# Reading a nanobody interface, mutation by mutation

The starting design is a 125-residue nanobody that sits against the loops and strands of its target, a DUF427 domain-containing protein.

Target sequence: MPIARATIDDIVLAESPTWETVEGNVYFPPTAIQDKSLFVPTDLSTYCPWKGDAAYYSVVIGEKTIPNAAWYYPKPYDAASNIKDHVAFYTNKVNVSVEE

Starting nanobody: QVQLVESGGGLVQAGGSLRLSCAASGSISRFDYMGWYRQAPGKQRELVAAIFRSGSTDYADSVKGRFTISRGNAKNTVYLQMNSLSVEDTAVYYCAAFNRVFDRSLDVKDWKGYWGQGTQVTVSS

Structure prediction before any mutation:
């Protein structure tokens, strides 16, 4: 059974056998987050015309901070309702893989 | 610099139809995405229908099968055909156009948007 995983170095940020793929991004259900204490909300917001307003987390591991490394849609439009509160990561900042 | 002007709104009886038009001051082929949004008093603005540069379309669940978005590139106009209207469709309808952008200072993807002024659609019972 395939498993989606988001990691930095050897630290697993998210892991799940279920996820959504939208525009080439893996969206992890909120239950897939391994250690929520690593995710620090930021005040950044961006707007997608068909998904709605995205909110952001920085990822903090020890003293290392990866700014605005992850995003999610707390109040998506209907077309993106399947990814409500799902967390996606920028792949230039976080390793995201699907392992069969 | 880009202006979008909506027209075609008005009062219509439930079950009726209206066609909204959104005229752009320049070529609409330059946008990655164009769409129709609506906002009823006291409610959040919601996406109604969208058309991507590719021609692909998407719709809110509440309007699927009743509304159709289309574009006339030669006329620089985007249309929304609204059929089987009900009182729940009453709102101000906005046309919007967007391009993808990358914000280098924050290292994130975002969208640059252009919005029309809106046109009122009122559906009477």
């Amino acid at each position: 059974m395939p498993i989606a995983r988001a990691t930095i170095d050897d630290i697993v940020l998210a892991e799940s056998p279920t996820w959504e793929t939208v525009e080439g991004n893996v969206y992890f259900p909120p239950t897939a987050i391994q250690d929520k204490s690593l995710f620090v909300p930021t005040d950044l917001s961006t707007y997608c015309p068909w998904k709605g307003d995205a909110a952001y987390y920085s990822v903090v591991i020890g003293e290392k901070t990866i700014p605005n490394a992850a995003w999610y849609y707390p109040k998506p439009y209907d077309a993106a309702s399947n990814i409500k509160d799902h967390v996606a990561f920028y792949t230039n900042k976080v390793n995201v893989s699907v392992e069969e | 610099q880009v202006q979008l002007v909506e027209s075609g709104g008005g009062l219509v009886q439930a079950g009726g139809s209206l066609r909204l038009s959104c005229a752009a001051s320049g070529s609409i082929s330059r946008f990655d995405y164009m769409g129709w949004y609506r906002q009823a008093p006291g409610k959040q603005r919601e996406l109604v229908a969208a058309i991507f540069r590719s021609g692909s379309t998407d719709y809110a669940d509440s309007v699927k099968g009743r509304f159709t978005i289309s574009r006339g590139n030669a006329k620089n106009t985007v249309y929304l055909q609204m059929n089987s209207l009900s009182v729940e469709d009453t709102a101000v309808y906005y046309c919007a156009a967007f391009n993808r952008v990358f914000d280098r200072s924050l290292d994130v993807k975002d969208w640059k948007g252009y919005w029309g002024q809106g046109t009122q659609v009122t559906v009477s019972s």

Numbering runs sequentially along each chain, not by an antibody scheme. The binder's Tyr33, Tyr37, Leu47, Phe52, Phe98 and Trp111 gather around target Pro49 and Trp50, while its third binding loop, CDR3, also reaches target Leu44, Tyr90 and Lys93. Nothing here has been measured: all structures and binding effects are computed.

## 1. Positions 98 and 111

What's the verdict on aspartate in place of Phe98 and methionine in place of Trp111? Both original residues rest on target Tyr47 and Pro49, and the tryptophan also meets target Cys48.

Prediction: Unfavorable, with weaker binding than the start.

No reliable pose emerges. Losing aromatic surface or putting charge beside nonpolar groups could each be responsible.

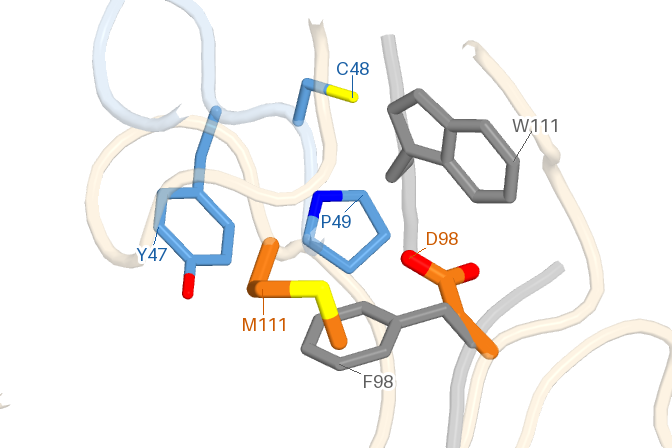
Asp98 and Met111 overlaid on the earlier pose, with old side chains gray, new ones orange, and target Tyr47, Cys48 and Pro49 blue. Each close-up shows one of several predicted models, with close polar atoms joined by dashes; some don't hold up in repeat predictions, and the text doesn't count them.

## 2. Position 109

Does proline in place of Lys109 disrupt association? The lysine's backbone hydrogen-bonds to target Tyr90.

Prediction: No, association is about the same.

Proline lies against that tyrosine instead, while binder Asp107 loses its backbone hydrogen bond and salt bridge to target Lys93. Gains and losses may cancel, and the start remains the running best.

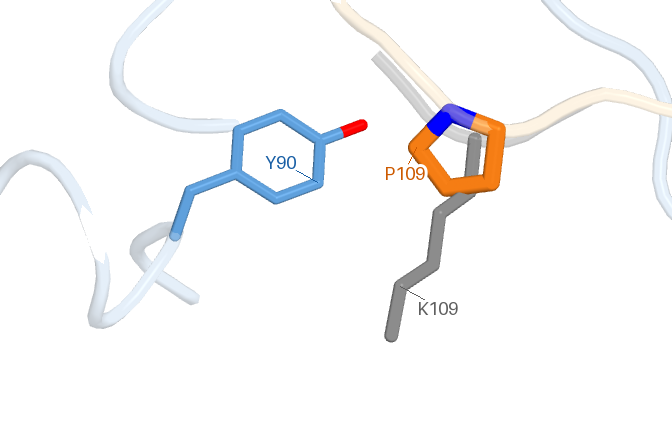
Proline in place of Lys109, beside target Tyr90.

## 3. Positions 110 and 111

Is binding worse or better with glutamate in place of Asp110 and tyrosine in place of Trp111? The aspartate touches target Thr46 and hydrogen-bonds to target Tyr47's backbone; the tryptophan covers target Tyr47 through Pro49.

Prediction: Worse.

The variant's placement is uncertain, but a smaller ring may cover this patch less well.

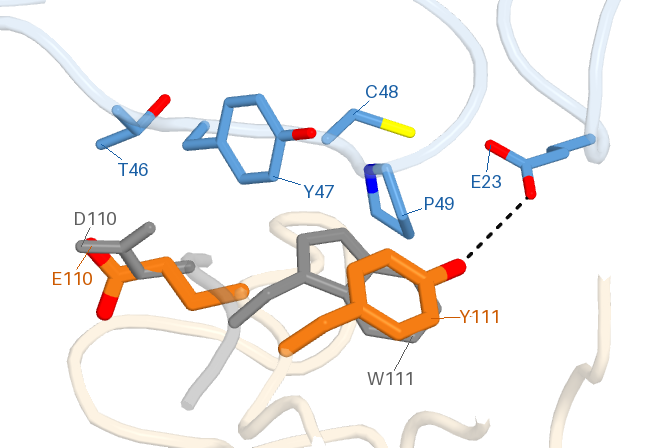
Glu110 and Tyr111 near target Thr46, Tyr47, Cys48 and Pro49.

## 4. Positions 33 and 109

How does binding fare with threonine in place of Tyr33 and glycine in place of Lys109? In CDR1, Tyr33 leans on target Pro49 and Trp50 and hydrogen-bonds to that proline's backbone. Lys109's backbone bonds to target Tyr90.

Prediction: Unfavorably; binding weakens.

There are no dependable contacts to inspect. Threonine may be too small and polar, or glycine may loosen CDR3.

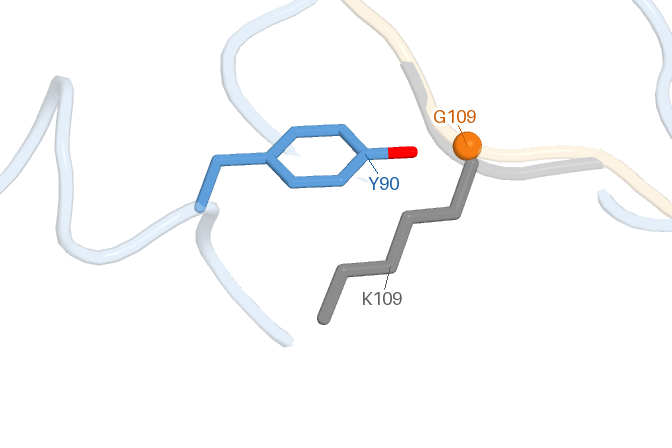
Glycine in place of Lys109, with target Tyr90.

## 5. Positions 33 and 98

Do alanine in place of Tyr33 and methionine in place of Phe98 disrupt association? The existing rings share target Pro49, with the tyrosine also on target Trp50 and the phenylalanine on target Tyr47.

Prediction: Yes, association is disrupted.

No convincing arrangement results. Alanine's lone methyl may leave a gap, though the pairing hides each mutation's share.

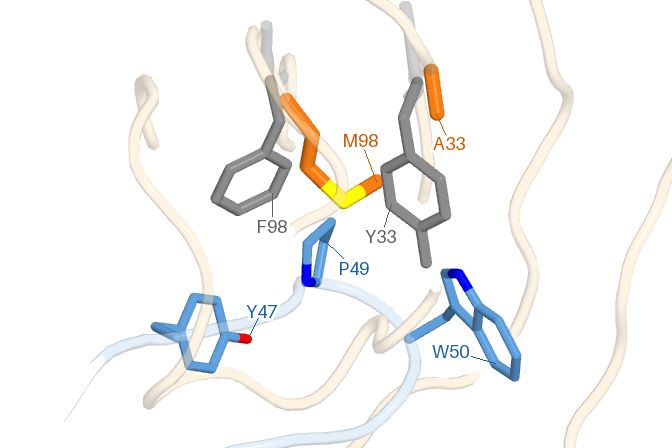
Ala33 and Met98 overlaid on the earlier pose, with target Tyr47, Pro49 and Trp50.

## 6. Positions 58 and 110

Is binding worse or better with valine in place of Asp58 and isoleucine in place of Asp110? Asp58, in CDR2, only grazes target Trp50 and Ala79. Asp110 meets target Thr46 and bonds to target Tyr47's backbone.

Prediction: Better, making this the running best.

Val58 settles against target Ala79. Ile110 gives up the hydrogen bond and just brushes target Thr46, and binder Asp107 lets go of target Lys93. Nonpolar side chains are cheaper to strip of water than carboxylates, which may outweigh those losses.

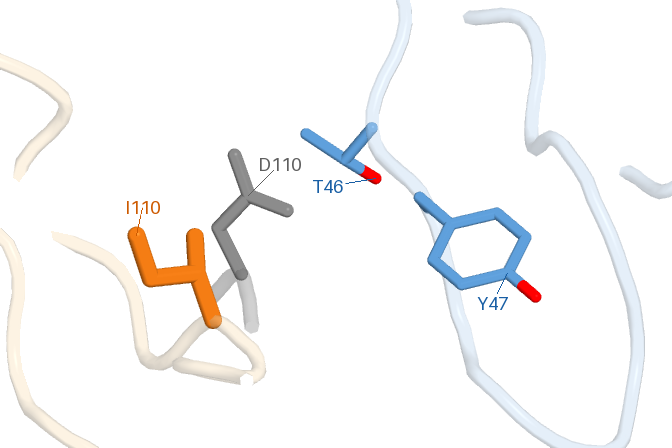
Isoleucine in place of Asp110, with target Thr46 and Tyr47.

## 7. Positions 52 and 107

What's the verdict on arginine in place of Phe52 and asparagine in place of Asp107? Phe52, in CDR2, presses on target Trp50, while Asp107 currently has no consistent partner.

Prediction: Unfavorable, with weaker binding than the running best.

The pose is unresolved. A flexible, charged arginine is plausibly a poor substitute for ring-against-ring packing.

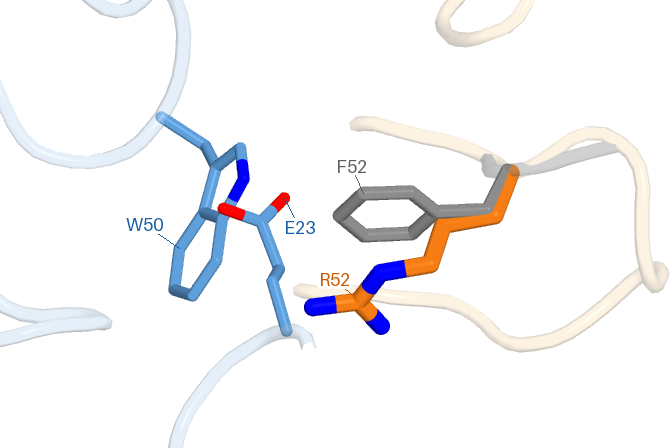
Arg52 overlaid on the earlier pose, with target Glu23 and Trp50.

## 8. Positions 33 and 98

Does association suffer with valine in place of Tyr33 and isoleucine in place of Phe98? Together, the present rings cover target Tyr47, Pro49 and Trp50.

Prediction: Yes, it suffers.

Both replacements are hydrophobic, so reach or shape probably matters too. Without a trustworthy pose, contacts cannot say at which position.

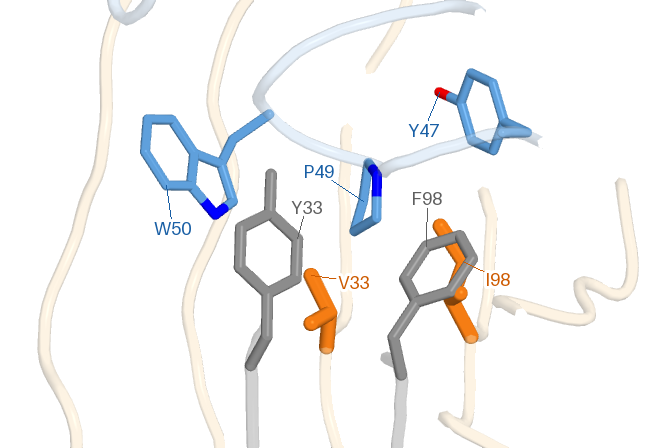
Val33 and Ile98 with target Tyr47, Pro49 and Trp50.

## 9. Positions 107 and 111

Is binding worse or better with glycine in place of Asp107 and tyrosine in place of Trp111? In the running best, Asp107 lacks a stable contact and Trp111 lies on target Cys48 and Pro49.

Prediction: Worse.

The binder cannot be placed with confidence. Tyr111 also appears in variant 3, which casts suspicion on the smaller ring without isolating it.

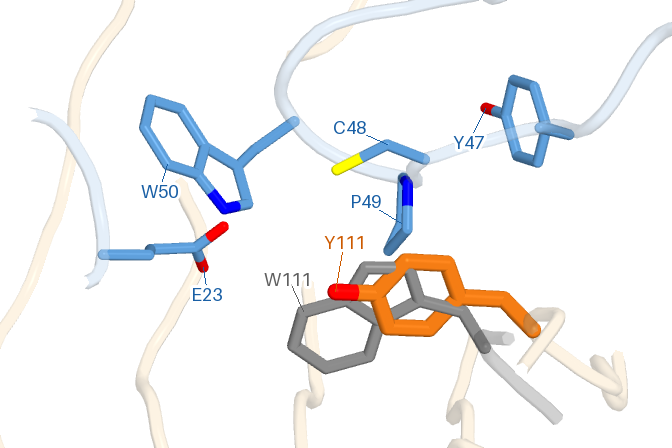
Tyrosine in place of Trp111, near target Tyr47, Cys48, Pro49 and Trp50.

## 10. Positions 52 and 106

How does binding fare with tyrosine in place of Phe52 and proline in place of Leu106? The phenylalanine touches target Trp50, and the leucine, in CDR3, touches target Leu44.

Prediction: Very unfavorably; binding is far weaker.

No firm pose is available to explain it. The added hydroxyl may fit poorly, or proline may distort CDR3.

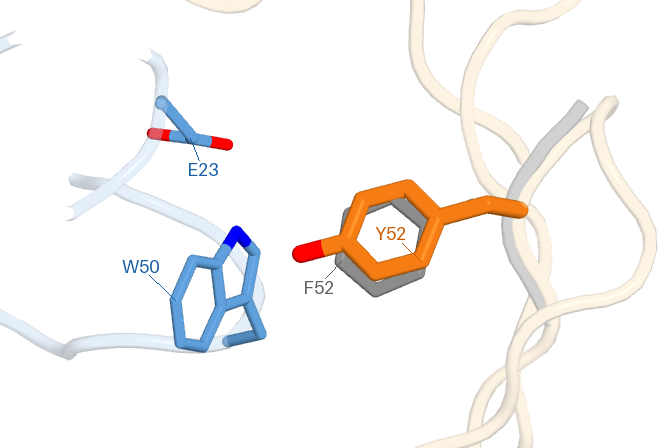
Tyr52 overlaid on the earlier pose, with target Glu23 and Trp50.

## 11. Position 109

Does proline in place of Lys109 disrupt association when Val58 and Ile110 are present? In this setting the lysine makes no lasting target contact.

Prediction: No, association is greatly promoted, and the proline joins the running best.

Pro109 nestles against target Tyr90, binder Asp107 regains its salt bridge to target Lys93, and binder Val108 meets target Leu44. Proline restricts the backbone and may hold CDR3 in a suitable shape. In variant 2 the same mutation displaces existing bonds, perhaps explaining why it is neutral there.

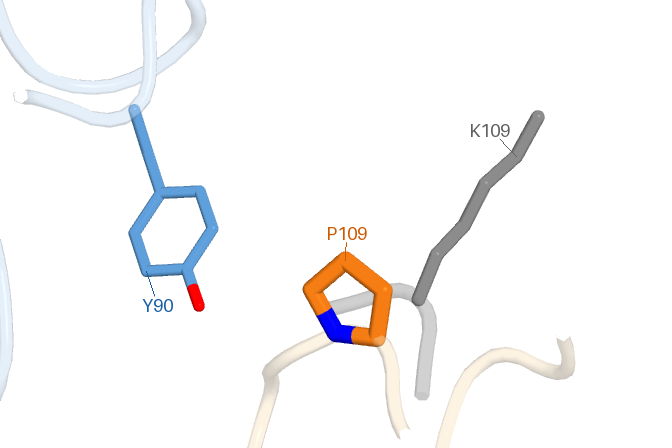
Proline in place of Lys109, next to target Tyr90.

## 12. Position 107

Is binding worse or better with glycine in place of Asp107? The aspartate now pairs with the positive charge of target Lys93.

Prediction: Worse.

Glycine holds no steady contact. Farther away, binder Val58 leaves target Ala79, and a backbone hydrogen bond between binder Asp61 and target Asp78 disappears. The missing salt bridge is a likely cause, possibly alongside extra flexibility.

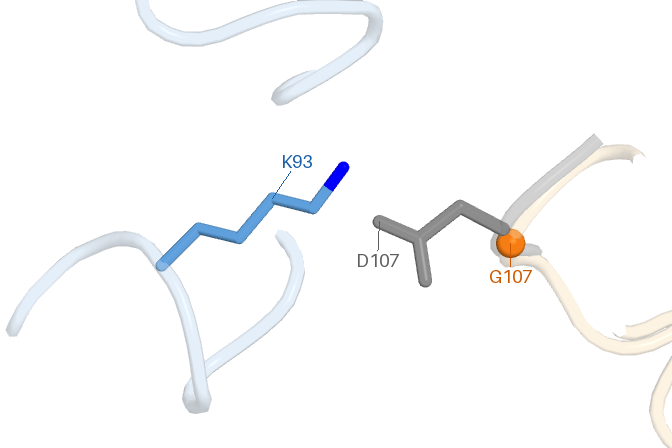
Glycine in place of Asp107, with target Lys93.

## 13. Positions 33 and 98

What's the verdict on phenylalanine in place of Tyr33 and methionine in place of Phe98? Tyr33 contacts target Pro49 and Trp50, bonding to the proline's backbone, and Phe98 sits on target Tyr47 and Pro49.

Prediction: Favorable, with stronger binding. Both mutations carry forward.

The hydrogen bond goes, but both positions keep their packing partners. Binder Ile110 and Trp115 gain packing against target Thr46 and Tyr47 respectively, while binder Val58 loses target Ala79. Nonpolar coverage seems to matter more here than the hydroxyl.

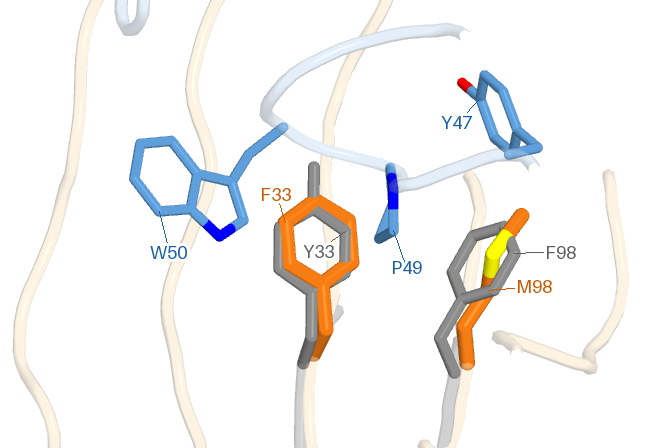
Phe33 and Met98 with target Tyr47, Pro49 and Trp50.

## 14. Positions 107 and 111

Do glycine in place of Asp107 and tyrosine in place of Trp111 disrupt this running best's association? The aspartate bridges to target Lys93, and the tryptophan covers target Cys48 and Pro49.

Prediction: Yes, severely.

The salt bridge vanishes, while Tyr111 keeps the tryptophan's partners. Glycine alone costs less in variant 12, on a slightly different design, hinting that tyrosine touches the same residues less effectively.

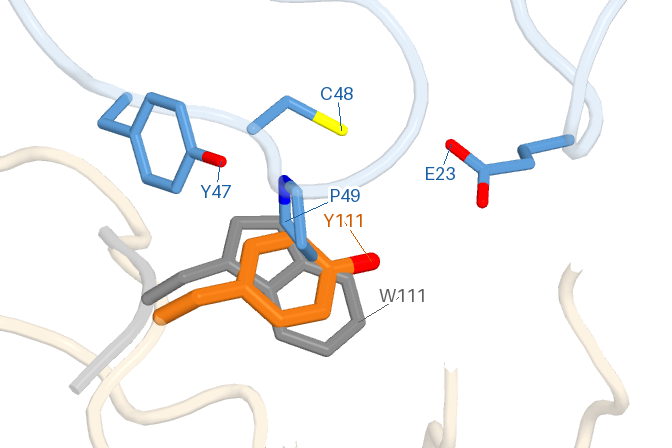
Tyrosine in place of Trp111, near target Tyr47, Cys48 and Pro49.

## 15. Position 111

Is binding worse or better with isoleucine in place of Trp111, the ring resting on target Cys48 and Pro49?

Prediction: Far worse.

No credible pose remains. This lone mutation isolates the position, and suggests that a compact, branched side chain cannot replace tryptophan's broad, flat face.

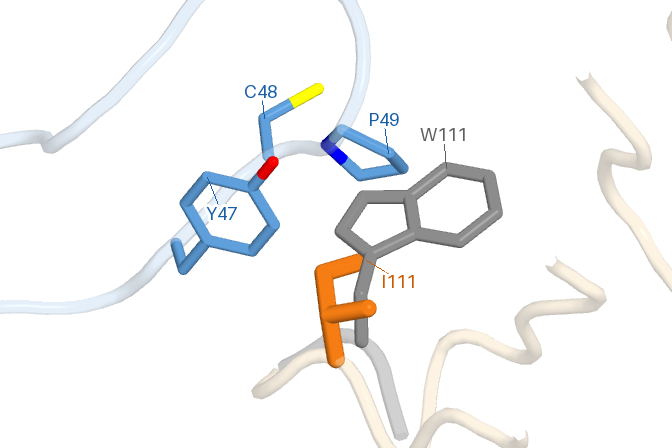
Isoleucine in place of Trp111, with target Tyr47, Cys48 and Pro49.

## 16. Position 33

How does binding fare with isoleucine in place of Phe33, which lies against target Pro49 and Trp50?

Prediction: Favorably; binding strengthens, and the mutation is kept.

Isoleucine has the same partners, so the contacts do not explain the gain. It may simply fit more snugly, with more reach than the alanine, threonine or valine tried in earlier pairs.

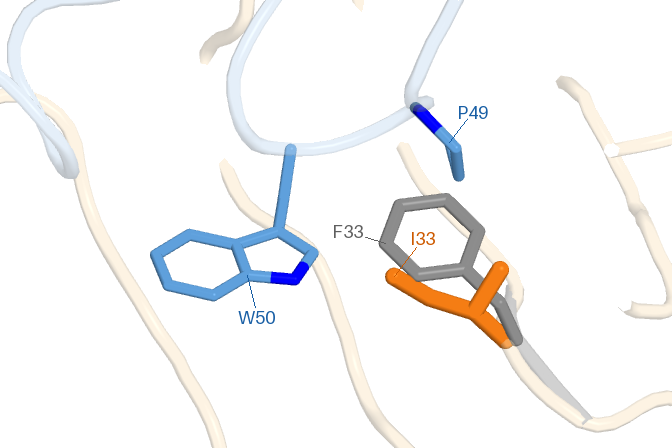
Isoleucine in place of Phe33, with target Pro49 and Trp50.

## What this target wants

Variant 16 is the overall best, predicted to bind far better than the start. It carries Ile33, Val58, Met98, Pro109 and Ile110.

Final nanobody: QVQLVESGGGLVQAGGSLRLSCAASGSISRFDIMGWYRQAPGKQRELVAAIFRSGSTVYADSVKGRFTISRGNAKNTVYLQMNSLSVEDTAVYYCAAMNRVFDRSLDVPIWKGYWGQGTQVTVSS

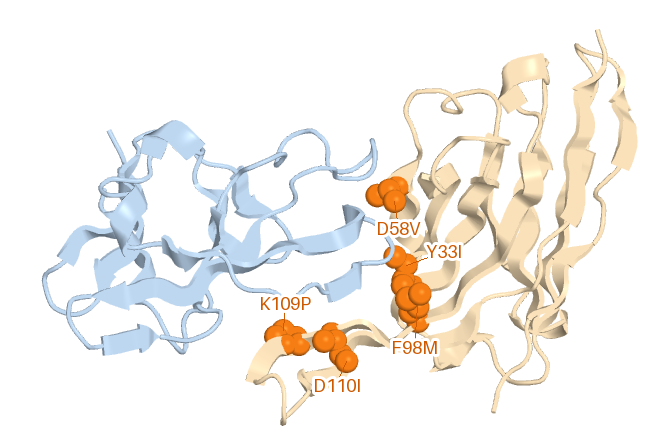
The final complex, with the target pale blue, the binder pale orange and side chains that differ from the start as orange spheres.

The predictions favor a hydrophobic cradle around target Pro49 and Trp50. On the binder, that means tryptophan at 111, a sizeable nonpolar residue at 33 (isoleucine does best) and probably phenylalanine at 52. Framework Tyr37 and Leu47 complete the cradle but are never varied. Val58, Met98 and Ile110 suit the surrounding surface, though each is favored only as part of a pair.

Along CDR3, the predictions favor nonpolar Leu106 and Val108 against target Leu44, aspartate at 107 opposite target Lys93, and proline at 109 against target Tyr90. That proline's computed benefit appears only with Val58 and Ile110 in place.

The predictions argue most directly against shrinking Trp111 or putting glycine at 107. Paired mutations add more tentative warnings against short side chains at 33, charge at 52 or 98, and tyrosine at 52 together with proline at 106.